Mutating a minibinder against Regulator of nucleoside diphosphate kinase

The target is Regulator of nucleoside diphosphate kinase from Rubripirellula obstinata.

Target sequence: MLPDIITMNSTIELIDLDRDESETLTLVYPDEASSAEGKLSILSPLGSELLGRRVGESVTLHLLQRETRKRVQKVAFQPERVGAFNL

Starting binder: DPEYKIRKFKLLLKLLKRLIERKKGNKKEIIELFFLAFETLKELPGDEKKKFKEKLMAFFFFFFKNN

Structure prediction before any mutation:
């Protein structure tokens, strides 16, 4: 698995291409989701679009008649963790 | 992008396999992940789609039989 590919428990830096703003999120299981902690569910619209993306790739979300374009700027991840949380 | 969809599908299969083997996650969430995998499967190219469909169906029936 290449280190620049988003997997479960990846920490992802995204840049909003329209606003030039960045955000950092961690891709997690649905029961671990927390917006306050930046933990994004794999089942969310954004989370499901991020799985498998690489650094430099862009995603487009169409939510509530809005189009949001984001680019994967950086992936830092913990693909191997304690066994209870490993994917 | 067909390479992306193949990567995403393979990661979804790996995720499903781990959740089922480790008996993690609730049944509803696992079913929703199967749905996402099937939707991703529809976008895969050619003969890879047939092979992957058979694998995903096998995982689904195994899960249903044991849950």
């Amino acid at each position: 698995m290449l280190p620049d590919i988003i997997t479960m428990n990846s920490t992802i830096e995204l840049i909003d291409l329209d606003r030039d703003e960045s955000e950092t999120l961690t891709l997690v299981y649905p029961d671990e989701a927390s917006s306050a902690e930046g933990k994004l569910s794999i089942l969310s619209p954004l989370g499901s679009e991020l799985l498998g993306r690489r650094v430099g790739e862009s995603v487009t979300l169409h939510l509530l008649q809005r189009e949001t374009r984001k680019r994967v700027q950086k992936v830092a991840f913990q693909p191997e963790r304690v066994g209870a949380f490993n994917l | 992008d067909p390479e992306y969809k193949i990567r995403k599908f393979k990661l979804l299969l790996k995720l499903l396999k781990r959740l089922i083997e480790r008996k993690k996650g609730n049944k509803k969430e696992i079913i929703e992940l199967f749905f996402l995998a099937f939707e991703t499967l529809k976008e895969l190219p050619g003969d890879e789609k047939k092979k992957f469909k058979e694998k995903l169906m096998a995982f689904f029936f195994f899960f249903f039989k044991n849950n």

Every structure here is a computed model of binder and target, and every outcome is a prediction rather than a measurement.

1. Problem: In the binder's second helix, Glu29 rests against target Pro30, and Leu33 against target Ile42 and Leu43. What happens on changing glutamate 29 to methionine and leucine 33 to serine? Solution: The modelled interaction gets weaker, so the starting design remains the incumbent, the best so far. Met29 reaches target Pro30 and Asp31, but Ser33 only grazes target Leu43. A small polar side chain probably covers that hydrophobic patch poorly, though either mutation could be responsible.

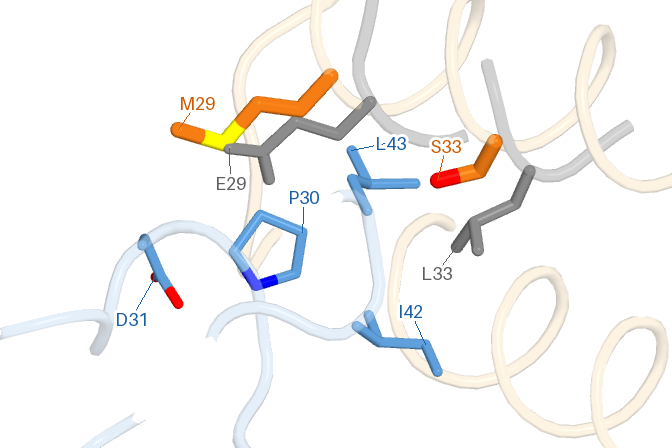
Glutamate 29 to methionine and leucine 33 to serine, with old side chains in gray, new ones in orange, and target Pro30, Asp31, Ile42 and Leu43 in blue. The close-ups each come from a single predicted structure, whose polar contacts are dashed; the description keeps to bonds found in a majority of the models.

2. Problem: In the binder's first helix, Lys14 brushes target Leu87, Arg18 leans on it, and Leu19 meets target Tyr29. How does a variant with lysine 14 to leucine, arginine 18 to phenylalanine and leucine 19 to tyrosine fare? Solution: It is expected to reduce affinity sharply. Leu14 has no lasting contact, while Phe18 and Tyr19 both lie against target Tyr29. The added rings may be too bulky for this surface.

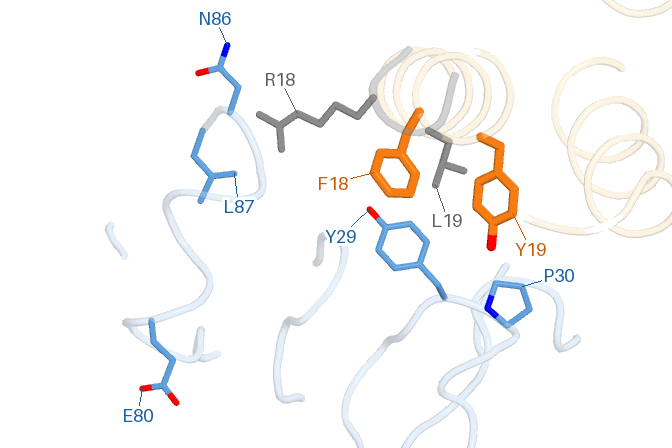
Arginine 18 to phenylalanine and leucine 19 to tyrosine, near target Tyr29, Pro30 and Leu87.

3. Problem: Binder Glu29 touches target Pro30, and binder Leu36, further along the second helix, touches target Ser48. What about glutamate 29 to valine with leucine 36 to valine? Solution: The pair is predicted to destabilize the complex. Val29 still meets target Pro30, but Val36 leaves target Ser48 and only skims Leu43. Valine's shorter reach and lower helix propensity may both count against it.

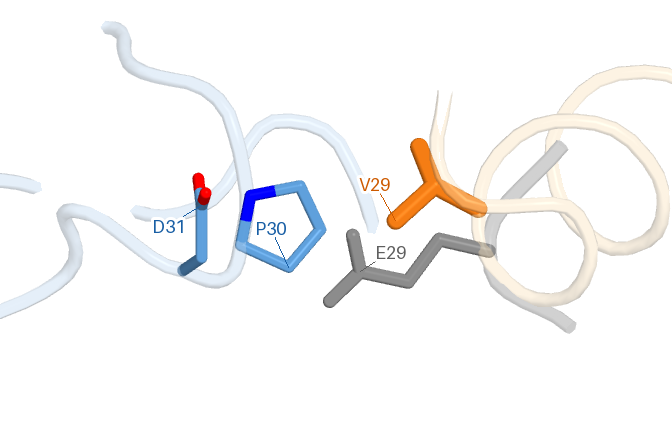
Glutamate 29 to valine, beside target Pro30 and Asp31.

4. Problem: Lys24 sits in a binder loop with no regular partner, while Glu29 contacts target Pro30. What follows from lysine 24 to leucine and glutamate 29 to glutamine? Solution: Predicted affinity falls. Leu24 finds no partner either, and Gln29 touches target Pro30 and Leu43. These contacts do not explain the decline.

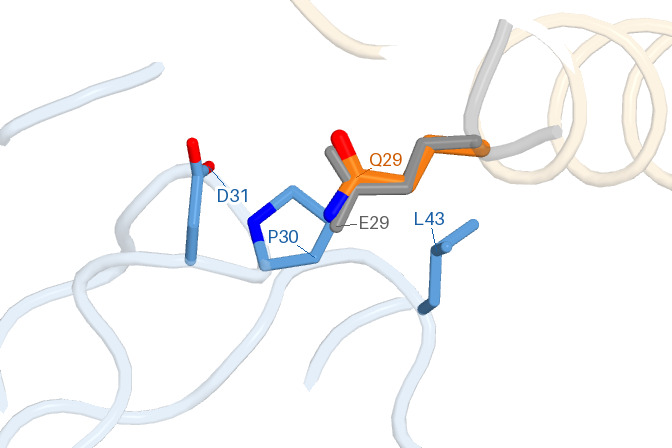
Glutamate 29 to glutamine, with target Pro30, Asp31 and Leu43.

5. Problem: Asp1, at the binder's tip, lies near the similarly charged target Glu57, and Leu15 in the first helix sits against target Met8 and Tyr29. What do aspartate 1 to glutamate and leucine 15 to arginine do? Solution: The modelled interaction gets much weaker, and the binder can no longer be placed reliably. Arg15 is the likelier cause, since it brings a long, charged side chain to a largely hydrophobic spot.

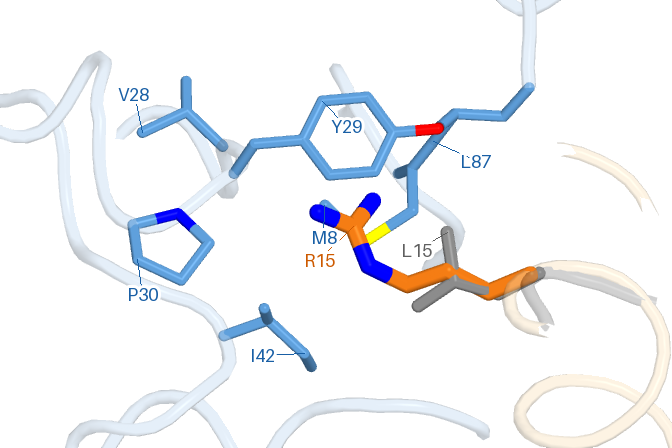
Leucine 15 to arginine, overlaid on the incumbent's pose near target Met8, Tyr29 and Ile42.

6. Problem: Leu12 in the binder's first helix contacts target Leu51, while the binder's Lys24 has no steady partner. How do leucine 12 to isoleucine and lysine 24 to glutamine compare? Solution: They are expected to reduce affinity. Ile12 keeps target Leu51 and Gln24 stays unengaged, but binder Leu33 loses target Ile42. Isoleucine's different branching may subtly alter how the helices sit.

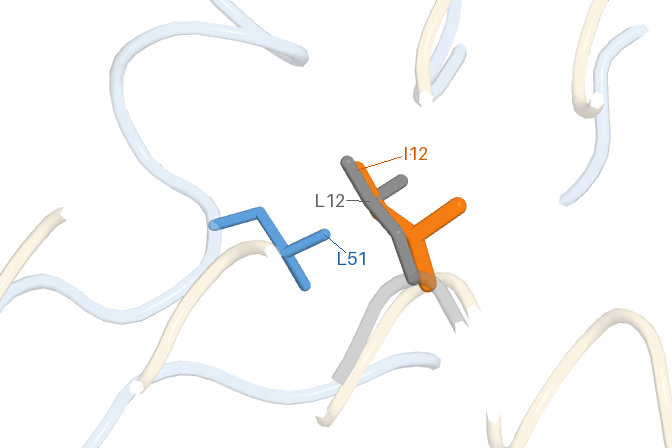
Leucine 12 to isoleucine, beside target Leu51.

7. Problem: Along the binder's first helix, Lys8 hydrogen-bonds to the backbone of target Ser48, Leu11 touches target Thr7 and Leu51, and Leu12 shares that leucine. What comes of lysine 8 to phenylalanine, leucine 11 to phenylalanine and leucine 12 to lysine? Solution: The complex is predicted to be less stable, and the binder shifts. Phe8 lands on target Gly52 and Arg53, Phe11 on target Ile5 and Gly52, and Lys12 takes over the bond to Ser48. Binder Tyr4 loses target Glu49 and Gly52, suggesting that the new rings displace it.

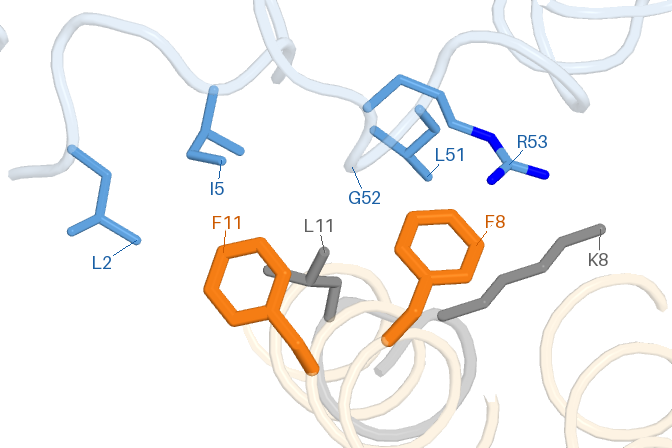
Lysine 8 to phenylalanine and leucine 11 to phenylalanine near target Ile5, Leu51, Gly52 and Arg53, with the incumbent overlaid on the variant's pose.

8. Problem: Binder Leu15 lies against target Met8 and Tyr29, while Arg22, later in the same helix, has no consistent contact. What is the effect of leucine 15 to alanine and arginine 22 to lysine? Solution: This variant is expected to enhance affinity and becomes the incumbent. Ala15 retains target Met8, and Lys22 remains free. Binder Arg18 now reaches target Tyr29, and binder Lys24 reaches target Asp31, so the smaller alanine may let its neighbours settle against the target.

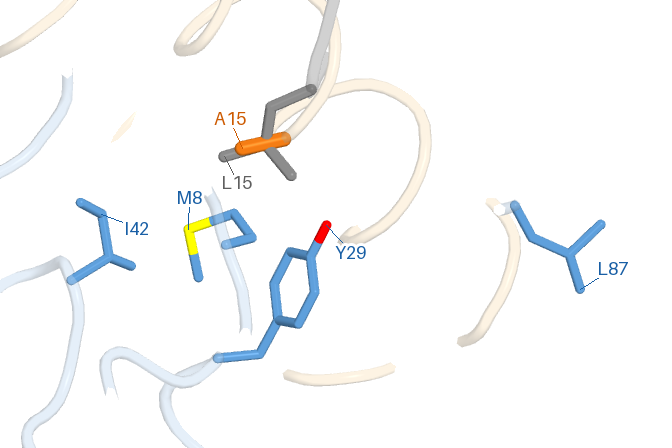
Leucine 15 to alanine, with target Met8, Tyr29, Ile42 and Leu87.

9. Problem: Tyr4 in the binder's first helix lies over target Gly52 and Arg53, hydrogen-bonding to that arginine and the target's Glu49 backbone. Binder Glu29 now touches target Pro30 and Leu43. What about tyrosine 4 to tryptophan with glutamate 29 to valine? Solution: They are predicted to destabilize the complex greatly. The binder moves, Trp4 holds no steady contact, and Val29 ends up at target Met8. Tryptophan may be too large for the site, although valine could share the blame.

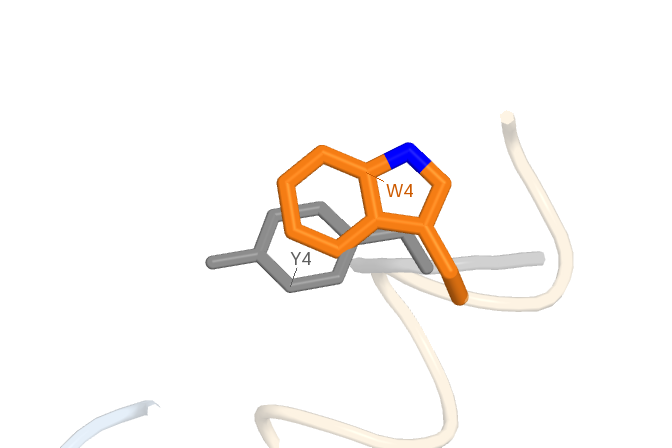
Tyrosine 4 to tryptophan, with the incumbent overlaid on the variant's pose and no target residue near enough to draw.

10. Problem: Binder Tyr4 both covers and hydrogen-bonds to the target around Gly52 and Arg53, and binder Arg18 touches target Tyr29. How do tyrosine 4 to phenylalanine and arginine 18 to threonine fare? Solution: The modelled interaction gets stronger, and both mutations carry forward. Phe4 covers the same residues without the hydrogen bonds, and Thr18 keeps target Tyr29. Binder Asp1 also no longer sits close to target Glu57, possibly easing repulsion. The ring seems to matter more than its hydroxyl, but neither mutation is tested alone.

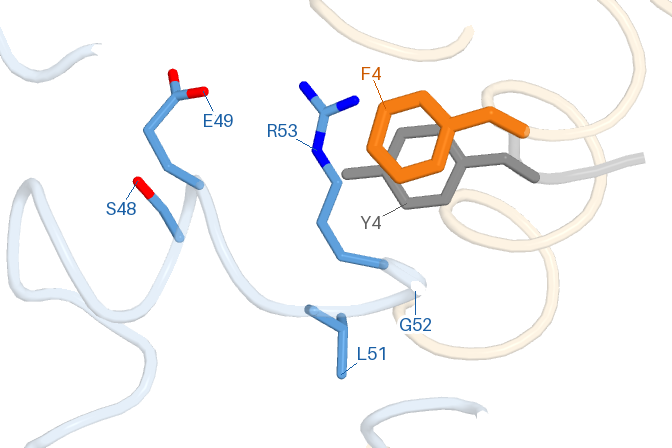
Tyrosine 4 to phenylalanine, near target Glu49, Gly52 and Arg53.

11. Problem: Lys5 and Glu21 in the binder's first helix make no lasting target contact. What happens with lysine 5 to tyrosine and glutamate 21 to valine? Solution: Predicted affinity is essentially unchanged, and the incumbent stays. Neither new side chain engages the target, which probably explains the indifference.

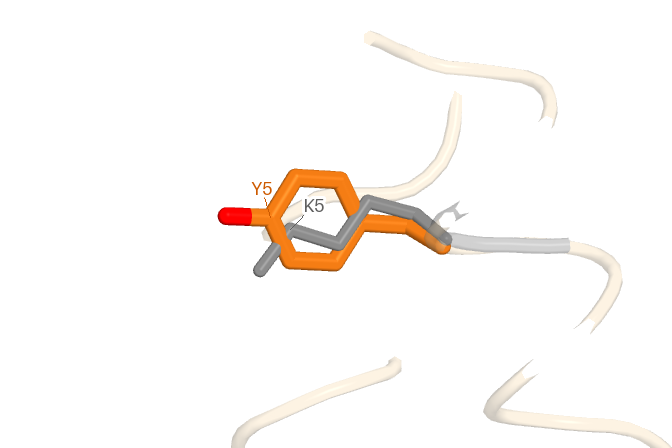
Lysine 5 to tyrosine, with no target residue near enough to draw.

12. Problem: In the binder's second helix, Glu29 touches target Pro30 and Leu43, and Glu32 shares that leucine. What do glutamate 29 to valine and glutamate 32 to tyrosine bring? Solution: A large drop in affinity is expected. Val29 holds only target Pro30, Tyr32 meets target Leu43, and the binder repositions, with Ala15 trading target Met8 for Tyr29. Every variant replacing Glu29 has fared worse, hinting that glutamate suits this spot, though other mutations always come along.

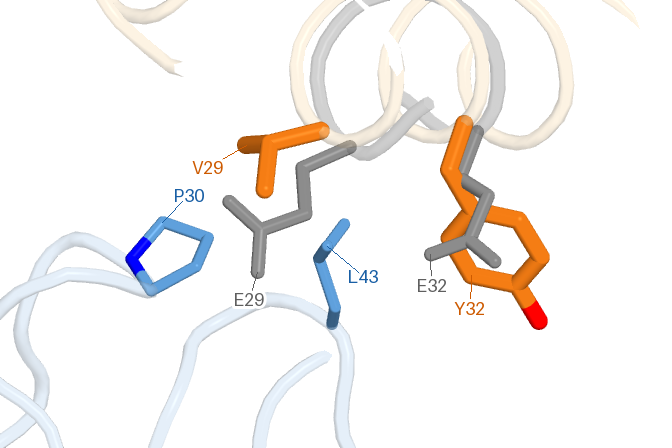
Glutamate 29 to valine and glutamate 32 to tyrosine, with target Pro30 and Leu43.

13. Problem: Binder Arg7 touches target Ile5 and hydrogen-bonds to the target's Gly52 backbone, though it lies near the positive target Arg54. Binder Lys8 bonds to the target's Ser48 backbone. What follows from arginine 7 to histidine and lysine 8 to glycine? Solution: The modelled interaction becomes far weaker, with no dependable placement of the binder. The shorter residues probably cannot reach the target's backbone, and glycine may also loosen the helix.

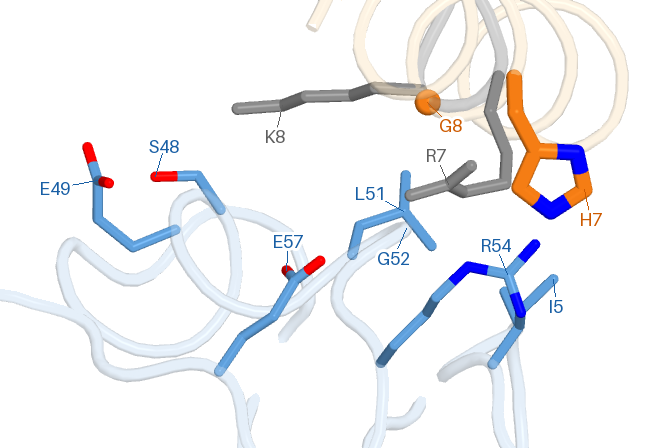
Arginine 7 to histidine and lysine 8 to glycine, overlaid on the incumbent's pose near target Ile5, Ser48, Gly52 and Arg54.

14. Problem: Binder Glu32 rests on target Leu43, while the binder's Leu41 (second helix) and Phe64 (third helix) have no regular target partners. How does a variant with glutamate 32 to glutamine, leucine 41 to valine and phenylalanine 64 to lysine do? Solution: It is predicted to stabilize the complex and takes over as incumbent. Gln32 keeps target Leu43, binder Leu33 regains target Ile42, and Val41 and Lys64 stay off the interface. A neutral amide may suit the hydrophobic patch, but the other mutations could act indirectly.

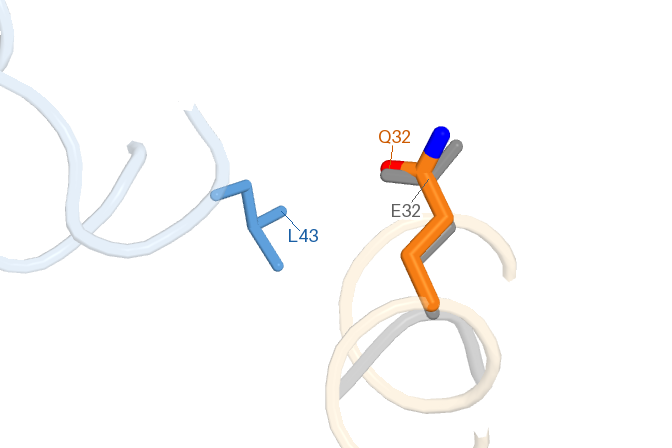
Glutamate 32 to glutamine, beside target Leu43.

15. Problem: Binder Phe4 covers target Gly52 and Arg53, Leu11 meets target Thr7 and Leu51, and Lys23 in the binder's loop grazes target Asp31. What about phenylalanine 4 to glutamine, leucine 11 to phenylalanine and lysine 23 to glutamate? Solution: Together they are expected to reduce affinity. Gln4 keeps only target Arg53, Phe11 adds target Ile5 and Gly52, and Glu23 still only brushes target Asp31. Losing the ring at position 4 may be costly, and Phe11 has now appeared in two unfavorable variants.

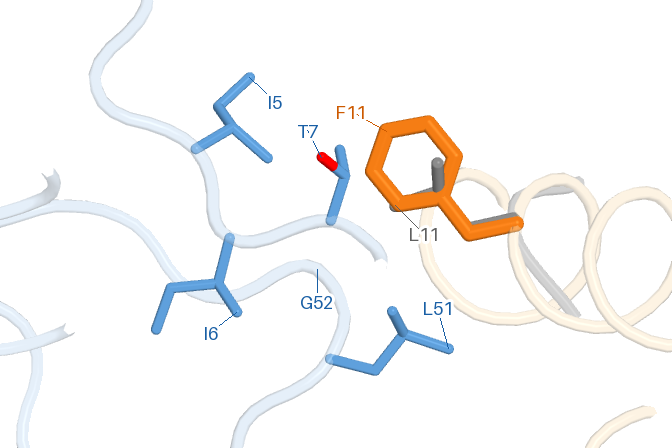
Leucine 11 to phenylalanine, with target Ile5, Thr7, Leu51 and Gly52.

16. Problem: Binder Phe4 sits on target Gly52 and Arg53, Ala15 touches target Met8, and Lys28 in the second helix is unengaged. What results from phenylalanine 4 to tyrosine, alanine 15 to isoleucine and lysine 28 to glutamate? Solution: The modelled interaction weakens. Tyr4 bonds to the target's Glu49 and Leu51 backbone, Ile15 spans target Met8, Tyr29 and Leu51, and Glu28 stays free. However, binder Leu11, Thr18 and Leu19 lose target Thr7, Tyr29 and Pro30, respectively. Bulk at position 15 again seems to hold its neighbours away.

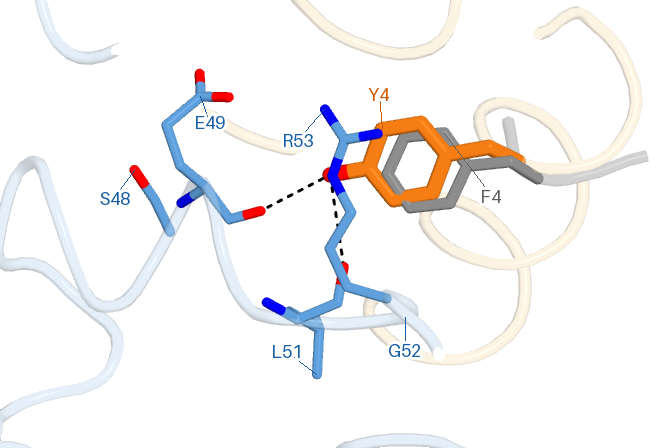
Phenylalanine 4 to tyrosine, near target Glu49, Leu51, Gly52 and Arg53.

17. Problem: Binder Phe4 contacts target Gly52 and Arg53, Gln32 contacts target Leu43, and Leu36 contacts target Ser48. What do phenylalanine 4 to tyrosine, glutamine 32 to glutamate and leucine 36 to methionine do? Solution: Predicted stability is about the same, so the incumbent is retained. Tyr4 recovers its hydrogen bonds to target Glu49 and Arg53, binder Glu32 keeps target Leu43, and Met36 spans target Leu43 and Ser48. Binder Arg7 also forms a salt bridge with target Glu57. The polar gains may merely repay the cost of shedding water, or the mutations may offset one another.

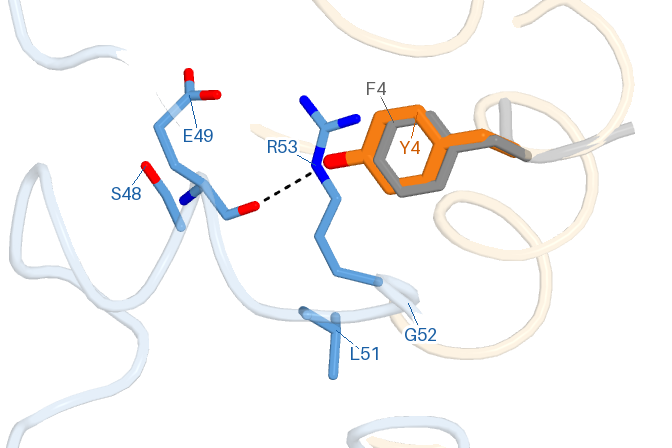
Phenylalanine 4 to tyrosine, with target Ser48, Glu49, Gly52 and Arg53.

The best design is variant 14, which has a confidently modelled interface and is predicted to bind far more strongly than the start. It carries tyrosine 4 to phenylalanine, leucine 15 to alanine, arginine 18 to threonine, arginine 22 to lysine, glutamate 32 to glutamine, leucine 41 to valine and phenylalanine 64 to lysine.

Final binder: DPEFKIRKFKLLLKALKTLIEKKKGNKKEIIQLFFLAFETVKELPGDEKKKFKEKLMAFFFFFKKNN

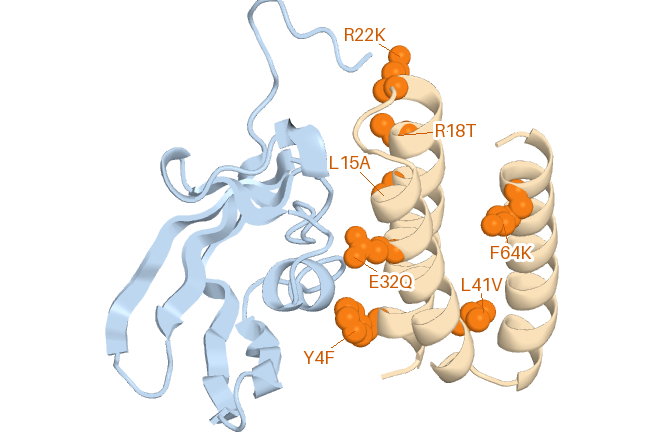
The whole final complex, with the target in pale blue, the binder in pale orange and side chains that differ from the start as orange spheres.

What does this target want from a binder? Because the mutations come in groups, preferences at single positions are inferences. On the binder's first helix, the predictions favor phenylalanine, or perhaps tyrosine, at position 4 over target Gly52 and Arg53. They favor long hydrogen-bond donors at 7 and 8 to reach the target's backbone, and leucines at 11 and 12 against target Leu51. A small residue at 15 appears to suit target Met8, with the moderately sized Thr18 and Leu19 against target Tyr29.

In the final model, the binder's loop residue Lys24 rests on target Tyr29 and Asp31, makes a backbone hydrogen bond with the latter, and forms a salt bridge with target Glu32. On the second helix, the predictions favor glutamate at 29 beside target Pro30, glutamine or possibly glutamate at 32, leucine at 33 over target Ile42 and Leu43, and leucine or perhaps methionine at 36 to reach target Ser48.

The predictions disfavor variants with tryptophan or glutamine at 4, bulk or charge at 15, new aromatic rings at 8, 11, 18, 19 or 32, replacements for Glu29, or shortened side chains at 7, 8, 33 or 36. A larger residue often touches more of the target, but the models tend to prefer one that lets the rest of the interface stay seated.